The starting nanobody covered a largely helical surface of a helix-turn-helix domain protein from Spirochaetota, where leucines and aromatic side chains lie among lysine and arginine residues, and reached onto an adjoining loop. All structures and binding effects described here were computed, with no experimental measurements behind them.

Target sequence: MSDSEVCQVNDSNDEVMDIERAARFLKCGTSTLYRYVCHRSIPCIKMGSRTLFKRSDLLVWLDQYRRDPVGFLPPGRQVS

Starting nanobody: QVQLQESGGGLVQAGGSLRLSCAASGSDGIILFMGWYRQAPGKQRELVAAIDLLDKLYYANSVKGRFTISRDNAANTVYLQMNSLKPEDTAVYYCNVRELDPGLGEYDYWGQGTQVTVSS

Here is the predicted structure of the unmutated complex.
Amino acid sequence: MSDSEVCQVNDSNDEVMDIERAARFLKCGTSTLYRYVCHRSIPCIKMGSRTLFKRSDLLVWLDQYRRDPVGFLPPGRQVS
Amino acid sequence: QVQLQESGGGLVQAGGSLRLSCAASGSDGIILFMGWYRQAPGKQRELVAAIDLLDKLYYANSVKGRFTISRDNAANTVYLQMNSLKPEDTAVYYCNVRELDPGLGEYDYWGQGTQVTVSS
Repeated sequence: MSDSEVCQVNDSNDEVMDIERAARFLKCGTSTLYRYVCHRSIPCIKMGSRTLFKRSDLLVWLDQYRRDPVGFLPPGRQVS
Repeated sequence: QVQLQESGGGLVQAGGSLRLSCAASGSDGIILFMGWYRQAPGKQRELVAAIDLLDKLYYANSVKGRFTISRDNAANTVYLQMNSLKPEDTAVYYCNVRELDPGLGEYDYWGQGTQVTVSS
């Protein structure tokens, strides 16, 4: 209930996921996802000892890494 | 960290088809993008096609409708189906993977490149 959306309405399939479902959503391993949680670099919900993820929070988080479509220069400011 | 194994290049006649594949291994982060760039002699490397984490597809205008990118998530492998090939598609094709590391941020990995040559 601490997010900015009304919890009763599940617009765009706003489900709460456990670590395994969130890892599948992000196409990574669960150990990888735990590393993001430990670094506090991914939005999550702490409920006692459980770590949960809202689908809508993850989508907003991922949107910051989206860039313009094909035709732009390669990501030239990235470390290689 | 991430290692990329490319395959599928070669010589083909105009109008022909090739399929490139690139297998990523050793990833310890979230893969944000997988895709293909190409570089012809005397030209800058340019994006050909990419697929992002949410399965959104990106294509260069010059290949749209002829090339198709797809991904096998179980094998961390990206494919580029190249149909209706033209001599101007001749280039070295490089697999690219961008990984987000929780501590280090975004990082791009590049394959060694595979030559694609389209003869008229």

Residues are numbered sequentially along each chain, rather than by an antibody scheme. Each mutant carried one edit to the best design so far.

## Mutant 1: position 107

With phenylalanine in place of Tyr107 in CDR3, the mutant was predicted to bind about as well as the starting design. The tyrosine had only grazed target Val79, and the phenylalanine made no lasting contact. The pose shifted, and binder Tyr37 gained a hydrogen bond to the backbone of target Pro69, but the edit was not kept.

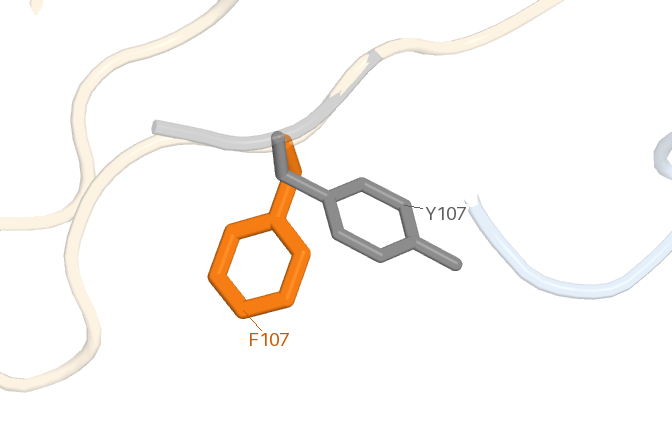
Phenylalanine (orange) in place of Tyr107 (gray), with the old binder overlaid on the new pose and no target residue (blue in the close-ups) near enough to draw. Only one of the repeated predictions is pictured each time, with dashes for its possible hydrogen bonds; the text counts only contacts that most of the models share.

## Mutant 2: position 53

Glutamine in place of Leu53 in CDR2 reduced predicted binding. The leucine had rested against target Leu26, Lys27 and Leu62. Glutamine kept both leucine contacts and the backbone hydrogen bond to Lys27, lost the packing against that lysine, and hydrogen-bonded to the backbone of target Phe25 and Leu26. Those bonds may not have repaid the cost of drawing an amide out of water into greasy surroundings.

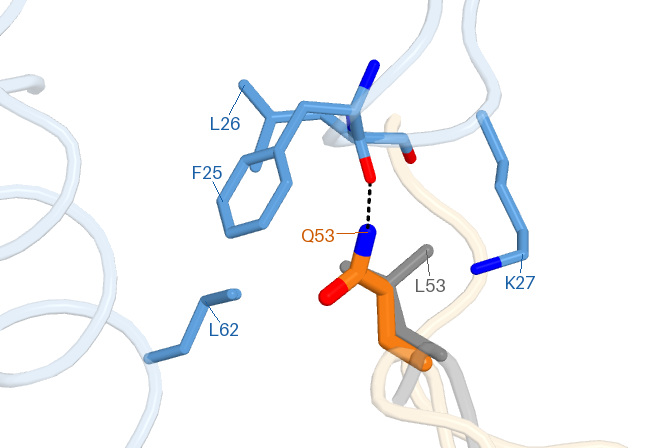
Glutamine in place of Leu53, beside target Phe25, Leu26, Lys27 and Leu62.

## Mutant 3: position 30

With arginine in place of Ile30 in CDR1, modelled affinity probably sank far below that of the best design so far. Isoleucine had nestled among target Leu26, Cys28, Tyr36 and Trp61, with a backbone hydrogen bond to Tyr36. The mutant could not be placed reliably on the target, so its contacts were unknown. A long, charged side chain was presumably a poor match for this hydrophobic pocket.

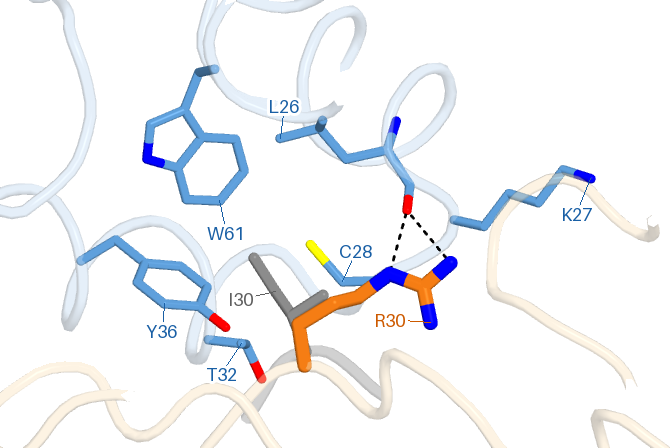
Arginine in place of Ile30, with target Leu26, Lys27, Cys28, Thr32, Tyr36 and Trp61.

## Mutant 4: position 32

Valine in place of Leu32 in CDR1 gave a weaker predicted binder than the best design so far. Leucine had leaned on target Tyr65, which the shorter valine apparently could not reach. In CDR3, Leu100 also lost its packing against target Tyr36, and Pro102 against target His39.

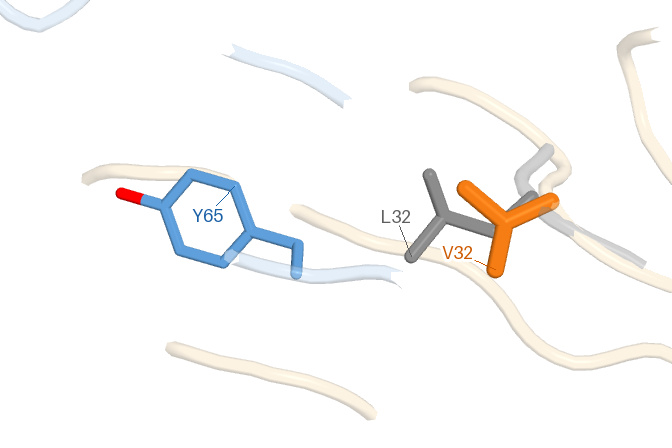
Valine in place of Leu32, near target Tyr65.

## Mutant 5: position 32

Alanine in place of Leu32 lowered computed binding. The contact with target Tyr65 disappeared, as did the packing of binder Leu100 against target Tyr36, although binder Arg98 settled against target Arg67. Both shorter side chains thus shared the same losses, suggesting that leucine's length served to cover Tyr65 and perhaps to support CDR3.

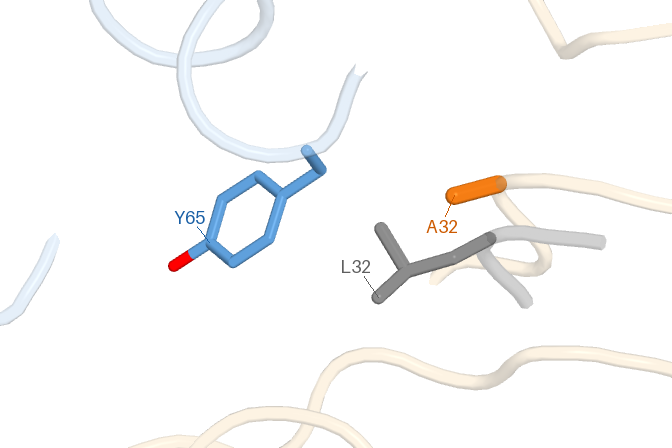
Alanine in place of Leu32, near target Tyr65.

## Mutant 6: position 30

With alanine in place of Ile30, predicted affinity probably fell below that of the best design so far. The backbone hydrogen bond to target Tyr36 survived, but all the side-chain packing in the pocket vanished. Binder Asp28 gained a backbone hydrogen bond to target Thr32, while binder Leu53 and Pro102 lost packing against target Lys27 and His39, respectively. A methyl group seemed too small to fill the site.

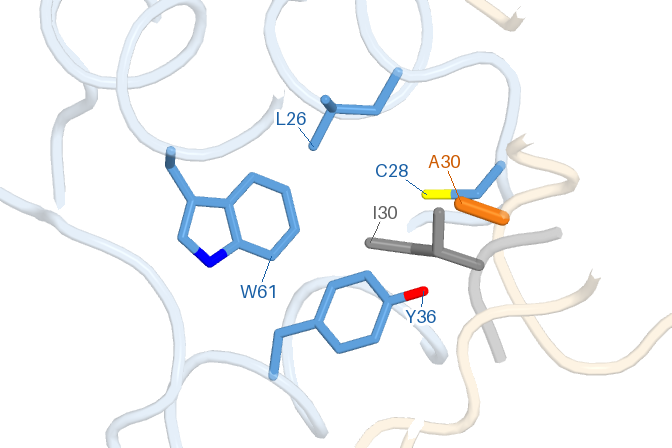
Alanine in place of Ile30, facing target Leu26, Cys28, Tyr36 and Trp61.

## Mutant 7: position 53

Valine in place of Leu53 produced a stronger predicted binder, which became the best design so far. Valine retained the contacts with target Leu26 and Leu62 and the backbone hydrogen bond to Lys27. It gave up packing against Lys27, and binder Leu54 left target Leu59, so the contacts alone did not explain the gain. Taken with the glutamine result, it suggested a preference for a compact, nonpolar side chain.

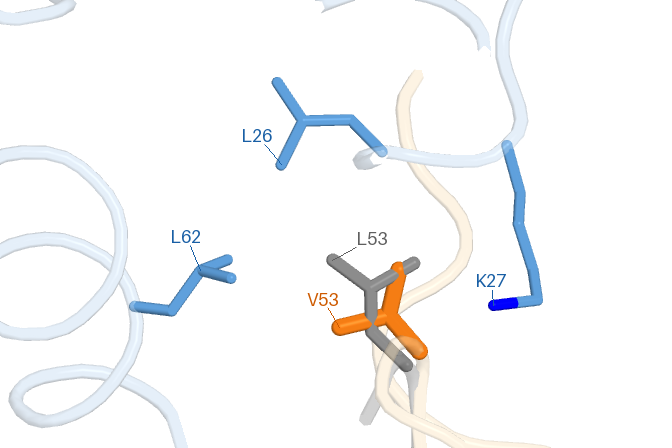
Valine in place of Leu53, beside target Leu26, Lys27 and Leu62.

## Mutant 8: position 30

Leucine in place of Ile30 reduced modelled binding relative to the Val53 design. It preserved the packing against target Leu26, Tyr36 and Trp61 and the backbone hydrogen bond, but missed Cys28. Since the two side chains are isomers, the pocket appeared to select for shape as well as size and hydrophobicity.

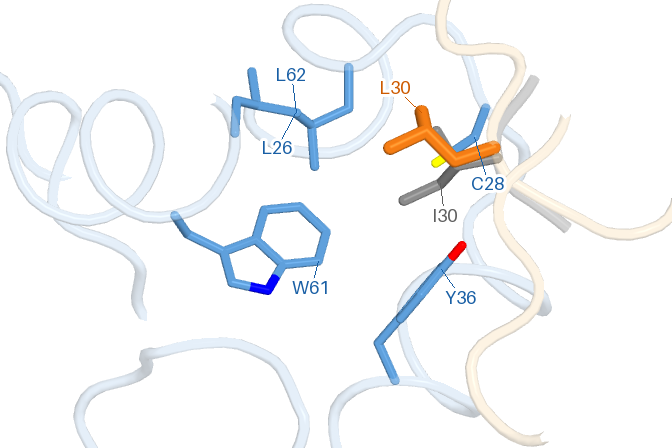
Leucine in place of Ile30, among target Leu26, Cys28, Tyr36, Trp61 and Leu62.

## Mutant 9: position 105

With arginine in place of Gly105 in CDR3, predicted affinity probably rose far above that of the best design so far, and the edit was carried forward. Neither residue held a stable contact with the target. However, neighbouring Leu104 now lay against target Ser41 and Trp61, and binder Leu54 regained target Leu59. Binder Asp28 lost its backbone hydrogen bond to target Arg35, and binder Leu100 and Glu106 lost packing against target Tyr36 and Tyr65, respectively. The benefit was likely indirect: replacing a flexible glycine may have favored a loop shape that presented Leu104 to the target.

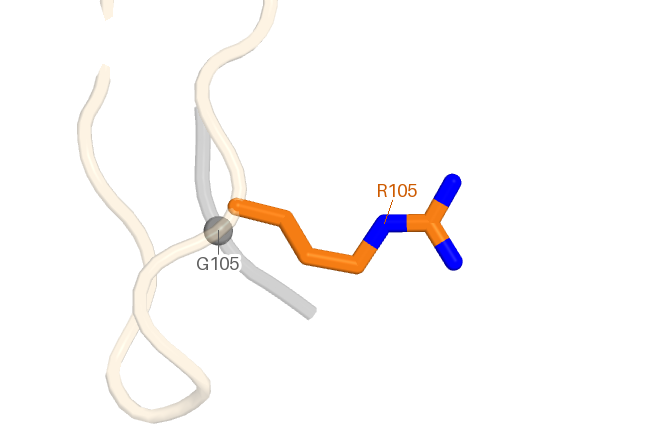
Arginine in place of Gly105, with no target residue near enough to draw.

## Mutant 10: position 101

Isoleucine in place of Asp101 in CDR3 made a weaker predicted binder than the design carrying Val53 and Arg105. Both residues only brushed target Tyr36. Elsewhere, binder Asp28 traded its salt bridge with target Arg35 for a backbone hydrogen bond, binder Pro102 lost its backbone hydrogen bond to target Ser41, and binder Leu54 left target Arg66, although binder Glu106 returned to target Tyr65. The aspartate may have helped by shaping the loop or by complementing nearby positive charge.

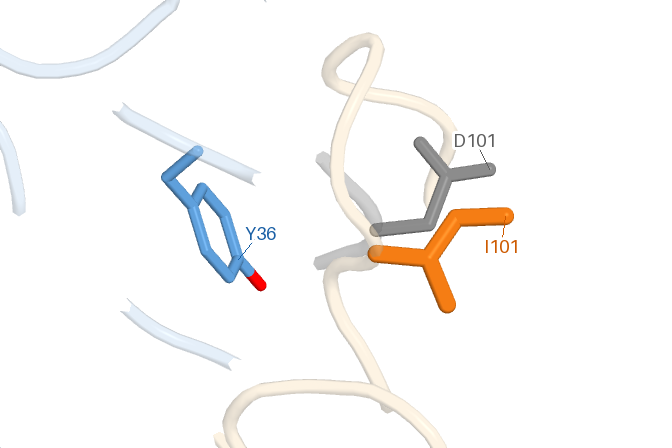
Isoleucine in place of Asp101, near target Tyr36.

## Mutant 11: position 59

Leucine in place of Tyr59 in CDR2 did essentially nothing to computed binding and was not kept. The tyrosine had just skimmed target Val70, and leucine found no persistent partner. Binder Ala50 and Glu106 picked up target Pro69 and Tyr65, respectively, but the position itself seemed peripheral.

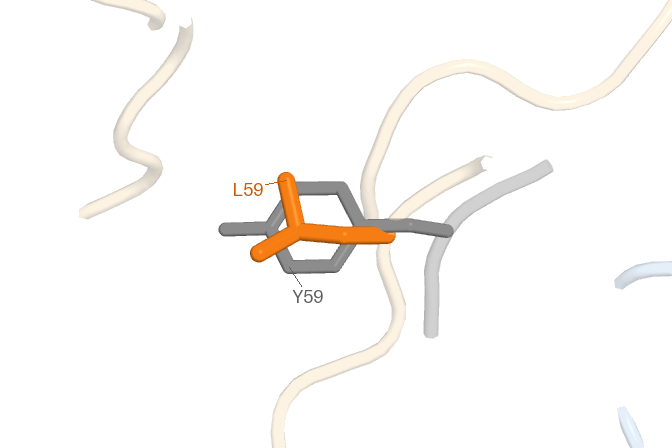
Leucine in place of Tyr59, with no target residue near enough to draw.

## Mutant 12: position 98

With leucine in place of Arg98 in CDR3, predicted affinity probably stayed level, and the best design so far stood. Arginine had touched target Phe72 while sitting near the positive charge of target Arg67. Leucine removed that repulsion and lay against Arg67, and binder Tyr37 took up the Phe72 contact. Losses elsewhere, including a salt bridge from binder Glu106 to Arg67, may have cancelled any benefit.

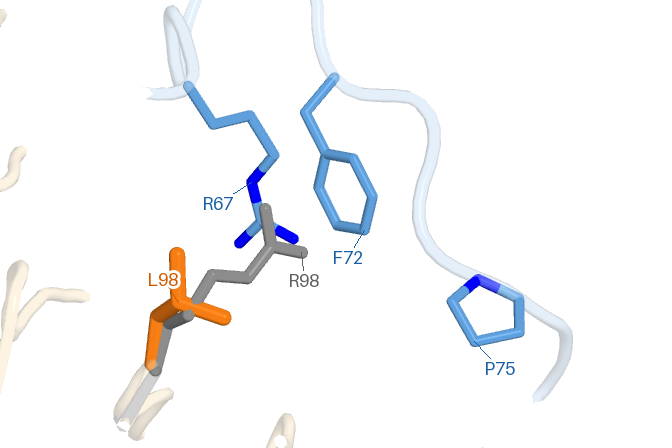
Leucine in place of Arg98, with target Arg67, Phe72 and Pro75.

## Mutant 13: position 58

Arginine in place of Tyr58 in CDR2 gave an equivalent predicted binder and was not adopted. Tyrosine had spanned target Asp68, Pro69 and Val70, whereas arginine touched only Asp68, forming a salt bridge. Binder Leu47 also left target Val70, and binder Val53 gained target Lys27. The charge pair apparently did no more than offset the lost packing.

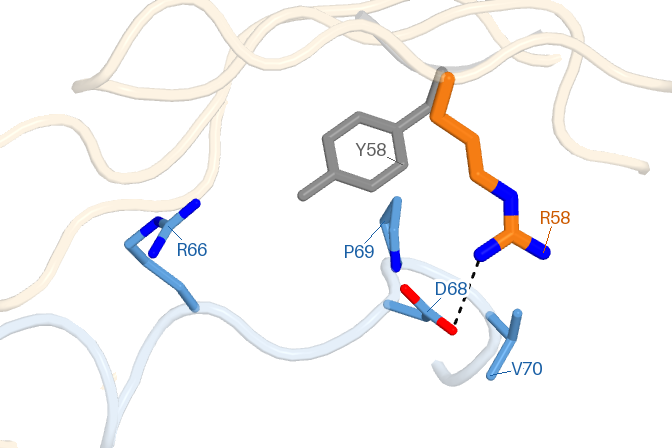
Arginine in place of Tyr58, beside target Arg66, Asp68, Pro69 and Val70.

## Mutant 14: position 104

Valine in place of Leu104 in CDR3 left modelled binding essentially unchanged, so leucine stayed. Valine kept target Tyr65 but lost Ser41 and Trp61. Binder Leu100 recovered its packing against target Tyr36, perhaps compensating, while binder Arg105 came near the similarly charged target Arg77. This result cautioned against attributing the Arg105 gain solely to the new contacts of Leu104.

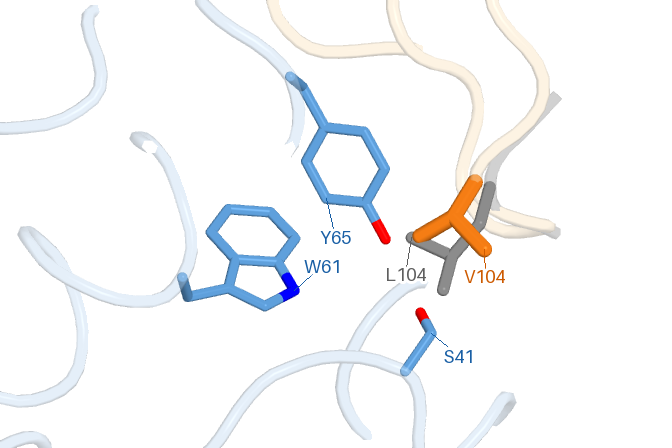
Valine in place of Leu104, with target Ser41, Trp61 and Tyr65.

## Mutant 15: position 52

With serine in place of Asp52 in CDR2, computed affinity probably remained level with that of the best design so far, and the edit was dropped. The salt bridge to target Arg66 disappeared, as did the packing of binder Leu54 against that arginine, while binder Glu106 regained target Tyr65. The bridge seemed dispensable, perhaps because water competes well for charged groups.

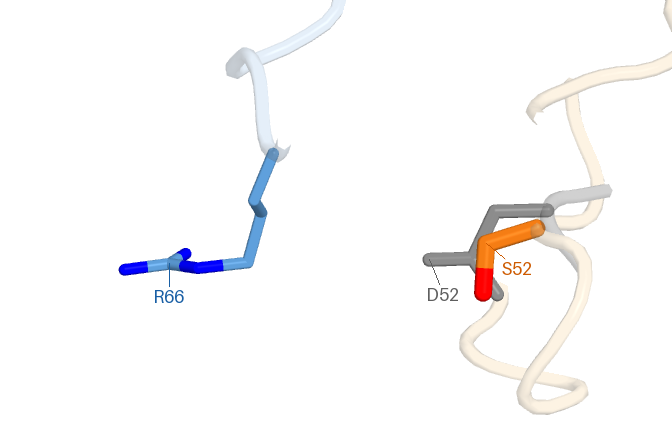
Serine in place of Asp52, near target Arg66.

## Mutant 16: position 29

Tyrosine in place of Gly29 in CDR1 yielded a predicted binder of similar strength and was not retained. Glycine had lightly touched target Cys28, Thr32 and Tyr36, and the ring was no more firmly engaged with Thr32, Arg35 and Tyr36. Among other shifts, binder Asp28 exchanged its salt bridge with Arg35 for a backbone hydrogen bond to Thr32. There appeared to be room for bulk here, but little reward.

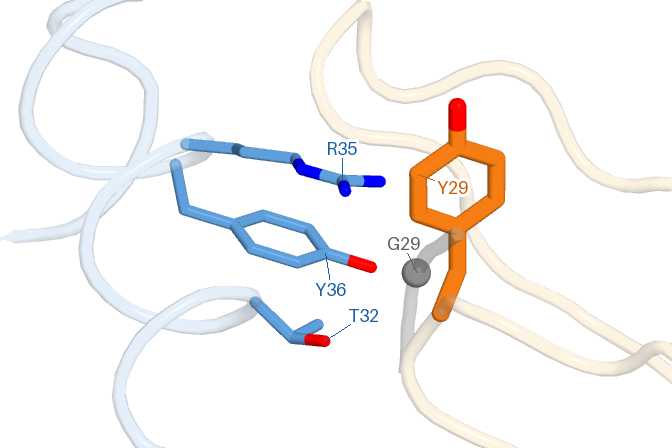
Tyrosine in place of Gly29, near target Thr32, Arg35 and Tyr36.

## Mutant 17: position 58

Asparagine in place of Tyr58 improved predicted binding, and the edit was kept. Of the tyrosine's partners, target Asp68, Pro69 and Val70, asparagine retained only Pro69. The additions lay in the binder's framework: Tyr37 met target Val70, which binder Leu47 had left, and hydrogen-bonded to its backbone, while Gln44 reached target Phe72. The smaller side chain may have let the target loop settle against the framework, something neither bulky tyrosine nor long arginine had achieved.

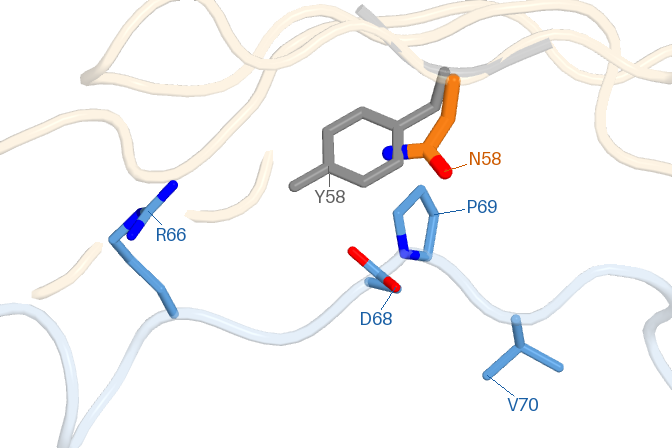
Asparagine in place of Tyr58, beside target Arg66, Asp68, Pro69 and Val70.

## The resulting design

The best design overall carried Val53, Asn58 and Arg105. It was predicted to bind far better than the starting nanobody, with a confidently modelled interface.

Final nanobody: QVQLQESGGGLVQAGGSLRLSCAASGSDGIILFMGWYRQAPGKQRELVAAIDVLDKLNYANSVKGRFTISRDNAANTVYLQMNSLKPEDTAVYYCNVRELDPGLREYDYWGQGTQVTVSS

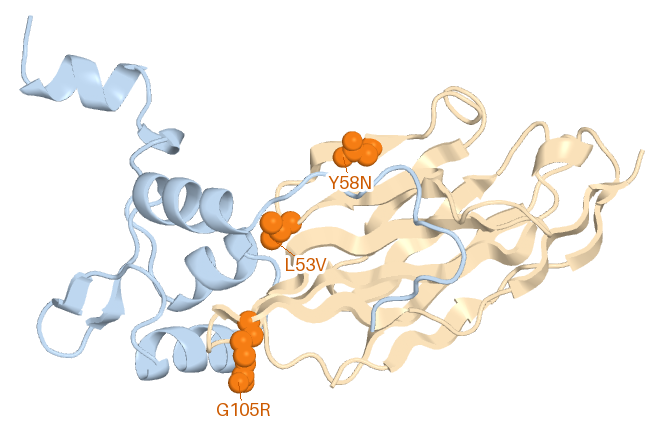
The whole final complex, with the target in pale blue, the binder in pale orange and the side chains that differ from the start as orange spheres.

## What the predictions favored

The predictions favored closely fitted hydrophobic side chains on the target's helical surface. Binder position 30 needed isoleucine for the pocket of target Leu26, Cys28, Tyr36 and Trp61, position 32 needed leucine's reach to target Tyr65, and position 53 did best with valine against target Leu26 and Leu62. Binder Leu54, Leu100 and Pro102 extended this packing, though they were never varied.

Along the target loop, the models favored a small asparagine at binder position 58, with framework residues lying against the stretch from target Pro69 to Pro75. In CDR3, they preferred arginine to glycine at 105 and aspartate to isoleucine at 101, both apparently for indirect reasons. Adding a salt bridge at binder position 58 or removing one at 52 mattered little. The changes to avoid were charge, truncation or altered branching at 30, shortening at 32, and a polar amide at 53.